Researcher: Which surface does this minibinder cover on its target, the U6 snRNA-associated Sm-like protein LSm6 from Diptera?

Target: MSRKEALSQFINQIHGRPVVVKLNSGVDYRGVLACLDGYMNIALDQTEEYVNGQLKNKYGDAFIRGNNVLYISTQKRRV

Starting binder: MRTIYVEVDGERIPILAFVLNGRLLFAVRDGDLDVLFAFLLGSPPASEAEFERHAAEVRRRAARIIEEARRQ

This is the structural model for those sequences.
Amino acid sequence: MSRKEALSQFINQIHGRPVVVKLNSGVDYRGVLACLDGYMNIALDQTEEYVNGQLKNKYGDAFIRGNNVLYISTQKRRV
Amino acid sequence: MRTIYVEVDGERIPILAFVLNGRLLFAVRDGDLDVLFAFLLGSPPASEAEFERHAAEVRRRAARIIEEARRQ
């Protein structure tokens, strides 16, 4: 299986799931993963912005440039 | 595709490493938890020594990232 196929399968498994996107700045965005590309550009639905664990803003759709992203993590069902 | 390991709470967790579009990406599958994280590179690592320097940095950060993600 090629490297591209393995990464695509990983991305497909998390597509449509609730995720946390941590930026290099330390800001968190929580939302439903609508799109993730090979540059780590991210589109989220139902997006909430958290700073230091506190909800700062709510957005509908959000776009996050991949160069700002530290990690993406699937959320557990409690949120 | 390479695999490196990090210990978290006494568990040895495999981390998958990819190079894509000039970036070194790392992915973790830990039960229901999937984490994708990246360090930006201008080019792929050219040697084993370069790869190992990046992997060492990932190991230092990965334990904290995985612990944080598990709590979320």

Modeller: It covers an exposed strand edge, which pairs with its own fourth strand, and the neighbouring helix and loops. All structures and binding outcomes here are computed, not measured. Each variant is built on and compared with the template, the best design so far.

Researcher: What does N to M at position 21 do?

Modeller: Predicted affinity holds steady, so the template stays. In a binder loop, N21 hydrogen-bonds to the target's G38 backbone and rests against Y39. Methionine only grazes G38, suggesting those contacts are dispensable.

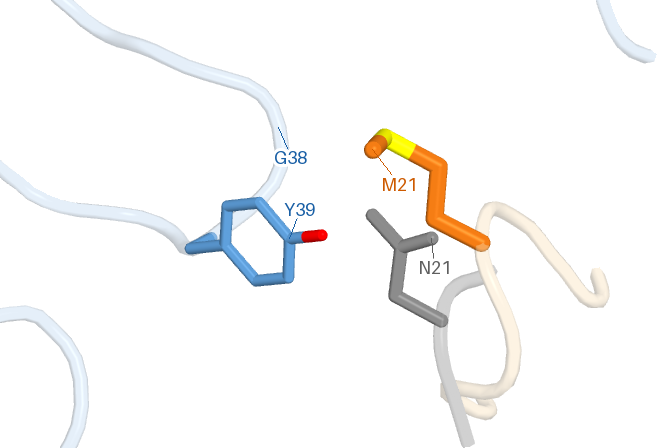
N to M at position 21, with the old side chain gray, the new one orange, and target G38 and Y39 blue. Dashes in these pictures mark polar contacts in a single prediction; the text follows the consensus of the predictions, so the two can differ.

Researcher: And F to L at position 37?

Modeller: It ranks about the same and is not kept. On the pairing strand, F37 lies against target Y71, while the smaller leucine just brushes L70 and Y71.

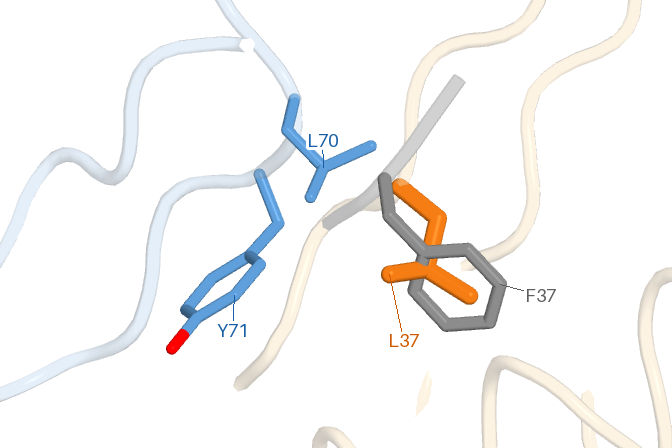
F to L at position 37, with target L70 and Y71.

Researcher: R to Y at position 29?

Modeller: Computed binding goes down. R29, on the binder's third strand, leans on target F10 and hydrogen-bonds to Q13. The variant cannot be placed reliably, so tyrosine's contacts are unknown.

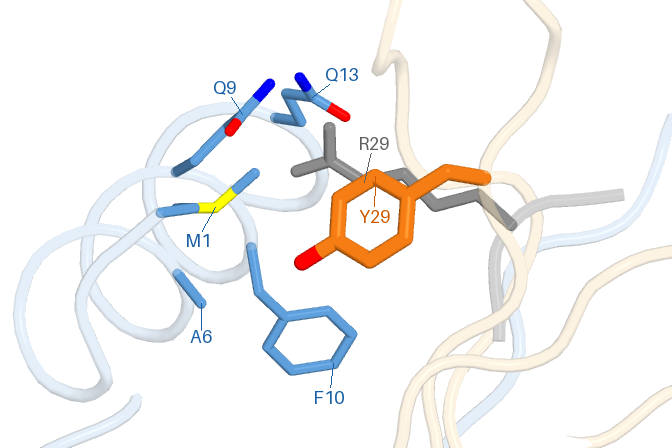
R to Y at position 29, with target residues including F10 and Q13.

Researcher: R to I at position 29?

Modeller: That also ranks lower, with an uncertain pose. Isoleucine's side chain cannot hydrogen-bond to target Q13, which may contribute.

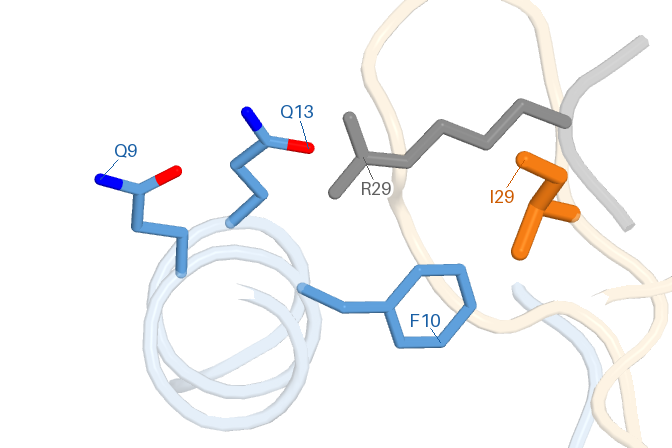
R to I at position 29, laid onto the template's pose, with target Q9, F10 and Q13.

Researcher: What about N to T at position 21?

Modeller: The ranking barely moves, and the template stays. Threonine gives up the hydrogen bond to target G38 and the contact with Y39, again at no apparent cost.

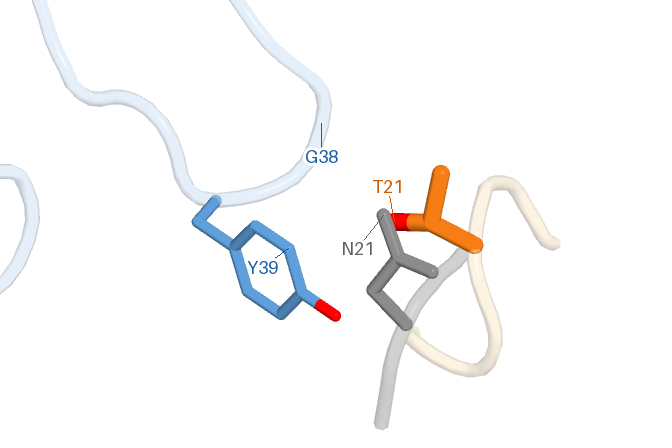
N to T at position 21, the old binder laid onto the new pose, with target G38 and Y39.

Researcher: M to N at position 1, with V to D at position 28?

Modeller: Predicted affinity decreases sharply. Binder M1 only skims target R3 and A6, V28 skims target F10, and the variant has no dependable pose. Aspartate may destabilize the third strand, but neither mutation is isolated.

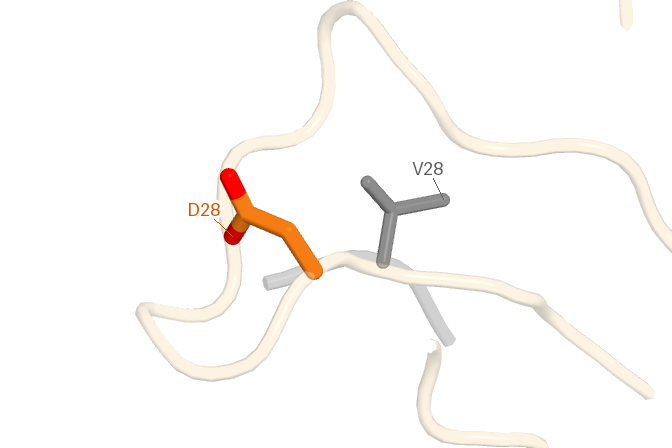
V to D at position 28, laid onto the template's pose, with no target residue close enough to draw.

Researcher: D to T at position 34, with R to E at position 70?

Modeller: They come out level and are not kept. On the pairing strand, threonine preserves aspartate's contacts with target F10 and I14 and its backbone bonds to T74. In the binder's helix, glutamate loses a faint contact with target K76.

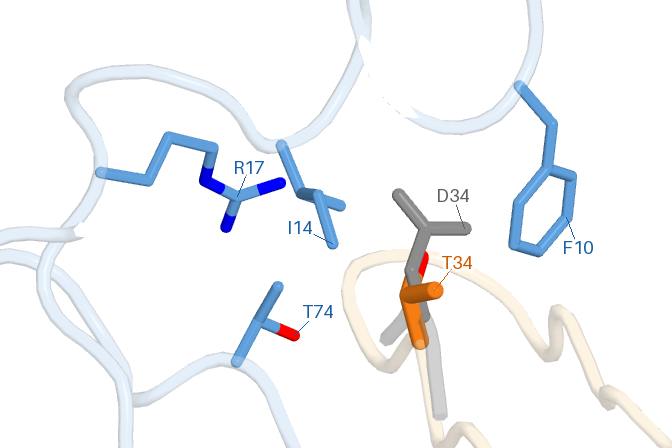
D to T at position 34, with target F10, I14, R17 and T74.

Researcher: R to E at position 29?

Modeller: It comes out behind in the prediction, without a trustworthy pose. Aromatic, branched and acidic replacements all lose, so arginine's long, flexible stem and hydrogen-donating tip plausibly suit target F10 and Q13.

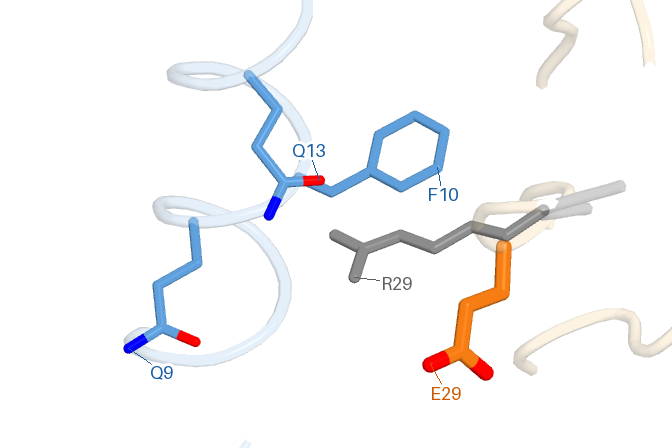
R to E at position 29, laid onto the template's pose, with target Q9, F10 and Q13.

Researcher: F to L at position 18, with L to H at position 33?

Modeller: Computed binding is essentially unchanged, so neither is kept. On the second strand, leucine loses phenylalanine's contact with target L7. On the fourth, histidine turns a light touch into a hydrogen bond to target T74's backbone. The effects may cancel.

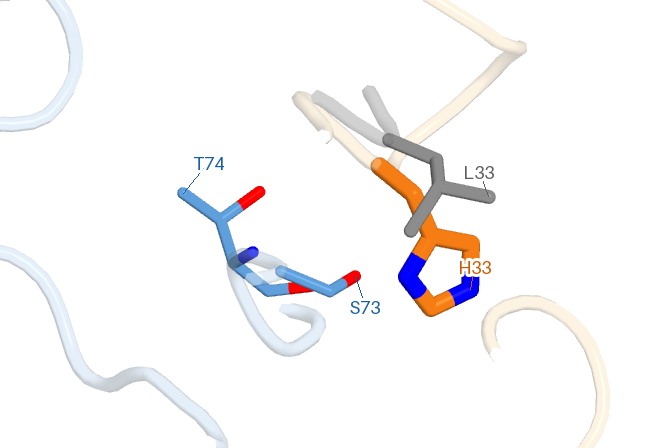
L to H at position 33, with target S73 and T74.

Researcher: A to S at position 38?

Modeller: Predicted affinity increases greatly, and this becomes the template. The local contacts do not explain it: alanine pairs backbone to backbone with target L70, whereas serine only grazes M40 and L70. Elsewhere, binder F18 gains contacts with target R3 and A6, so a shifted fit may contribute.

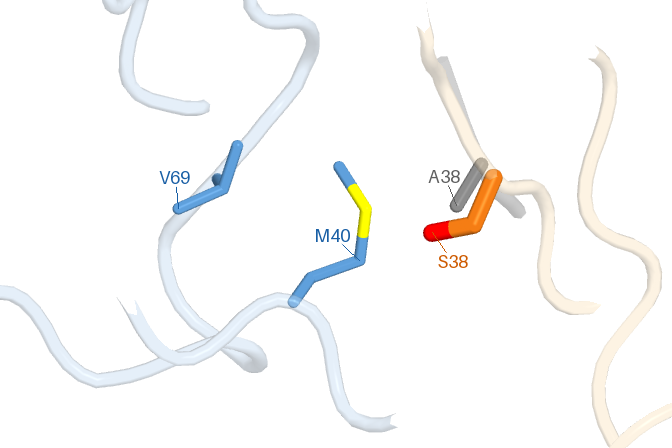
A to S at position 38, with target M40 and V69.

Researcher: V to K at position 35, with R to K at position 70?

Modeller: This ranks far lower. Binder V35 sits against target Y71 and S73, while binder R70 has no stable partner. A charge may suit valine's packed site poorly, but the new pose is unreliable and either mutation could be responsible.

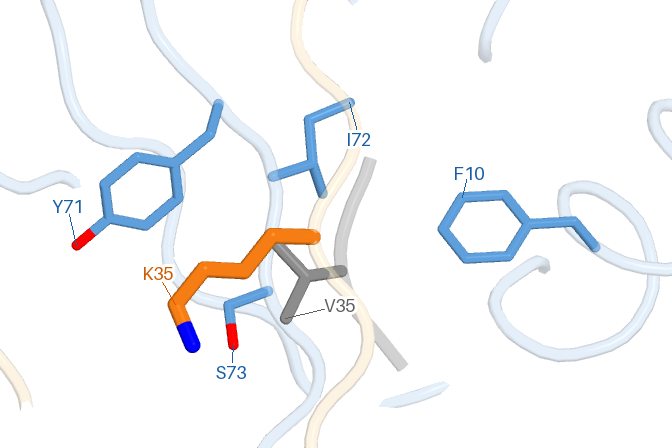
V to K at position 35, with target F10, Y71, I72 and S73.

Researcher: L to F at position 36?

Modeller: The prediction is about even, and leucine stays. Both residues contact target F10 and I72 and keep the backbone bond to I72. Phenylalanine exchanges target L36 and M40 for I11 and I14, apparently an equal hydrophobic trade.

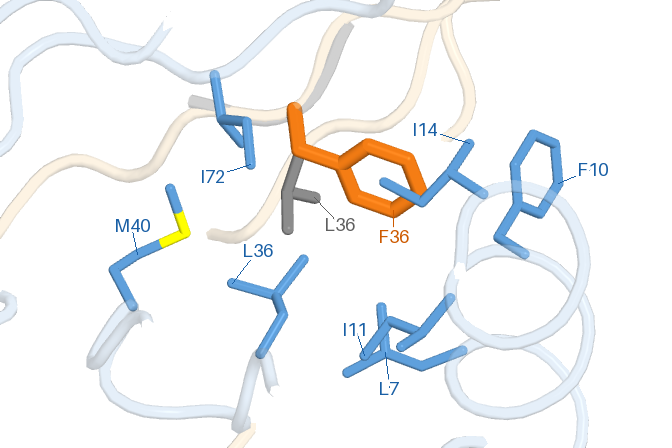
L to F at position 36, with target residues including F10, I14, M40 and I72.

Researcher: L to T at position 20, with D to Q at position 32?

Modeller: Predicted affinity hardly changes, and neither carries forward. On the second strand, threonine loosens leucine's contact with target G38. In a loop, glutamine loses a backbone hydrogen bond to target T74, only skimming that region.

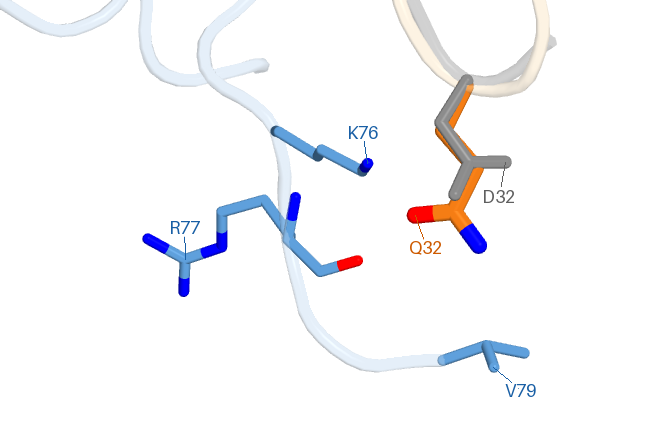
D to Q at position 32, with target K76, R77 and V79.

Researcher: F to V at position 37?

Modeller: Computed binding goes up, and V37 joins S38 in the template. Valine retains the contact with target Y71 that leucine weakened, and its branched shape favors strands, which may steady the pairing. Binder V19 also gains a backbone hydrogen bond to target R3.

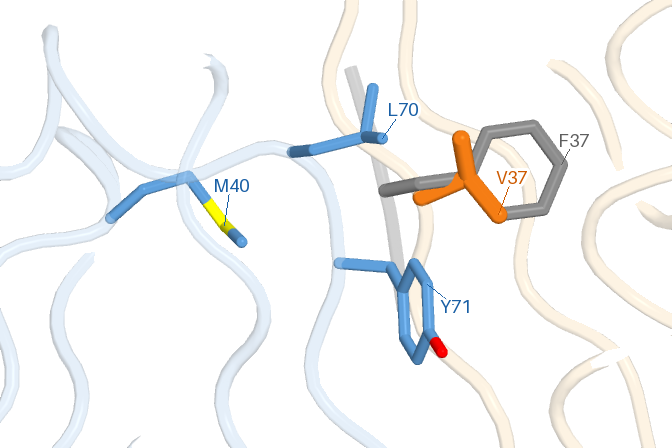
F to V at position 37, with target M40, L70 and Y71.

Researcher: R to K at position 70 alone?

Modeller: It falls far behind in the prediction. Arginine barely reaches target K76, while lysine makes a backbone hydrogen bond there, but the binder loses contacts with target S2, R3 and L7. Why so mild a mutation costs so much is unclear, but the earlier paired loss cannot simply be blamed on position 35.

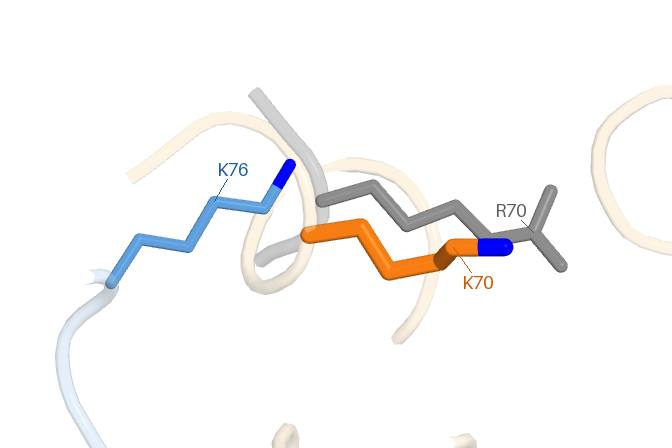
R to K at position 70, with target K76.

Researcher: A to E at position 27, with A to H at position 69?

Modeller: The pair comes out far ahead in the prediction and is kept. Both alanines hardly meet the target. Now E27, on the third strand, lies against target F10, and H69, in the helix, against target K76. The longer side chains may fill gaps, though neither earns separate credit.

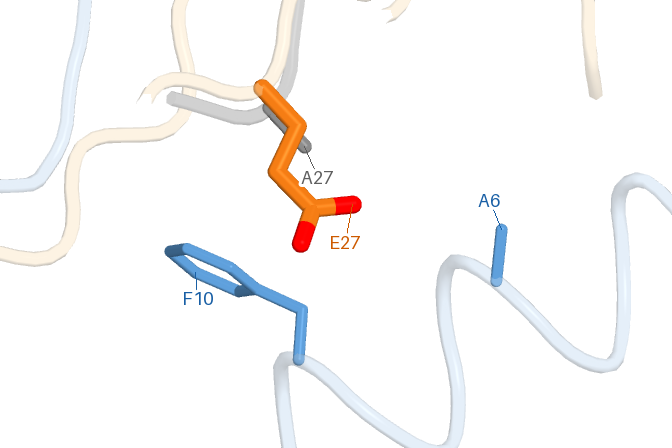
A to E at position 27, with target A6 and F10.

Researcher: Which design is best overall?

Modeller: The one carrying E27, V37, S38 and H69, with predicted affinity far above the start: MRTIYVEVDGERIPILAFVLNGRLLFEVRDGDLDVLVSFLLGSPPASEAEFERHAAEVRRRAARIIEEHRRQ

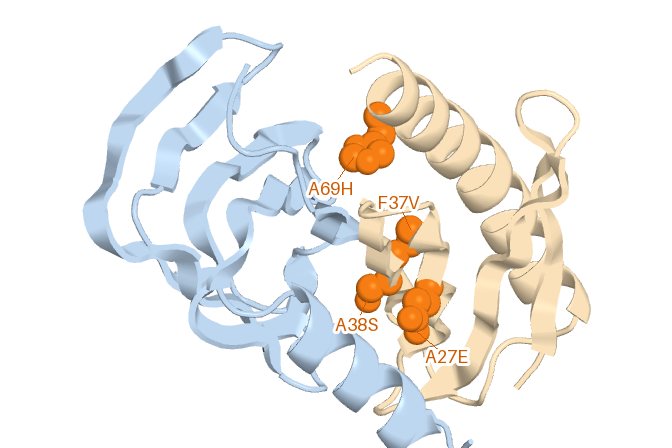
The final complex, with the target pale blue, the binder pale orange and the changed side chains as orange spheres.

Researcher: What does this target want from a binder?

Modeller: The predictions favor a strand whose positions 34, 36 and 38 pair with the backbones of target T74, I72 and L70. They accept aspartate or threonine at 34 and leucine or phenylalanine at 36, and prefer valine at 37, against target Y71, and serine at 38.

Around that strand, the binder's hydrophobic F18 and L20 cover the target's helix, though smaller residues are tolerated in paired mutations. Glutamate at 27 together with histidine at 69 is favored, reaching target F10 and K76, while position 21 is forgiving.

The predictions disfavor tyrosine, isoleucine or glutamate in place of binder R29, and lysine at 70. Asparagine at 1, aspartate at 28 and lysine at 35 are suspect too, though only as members of losing pairs.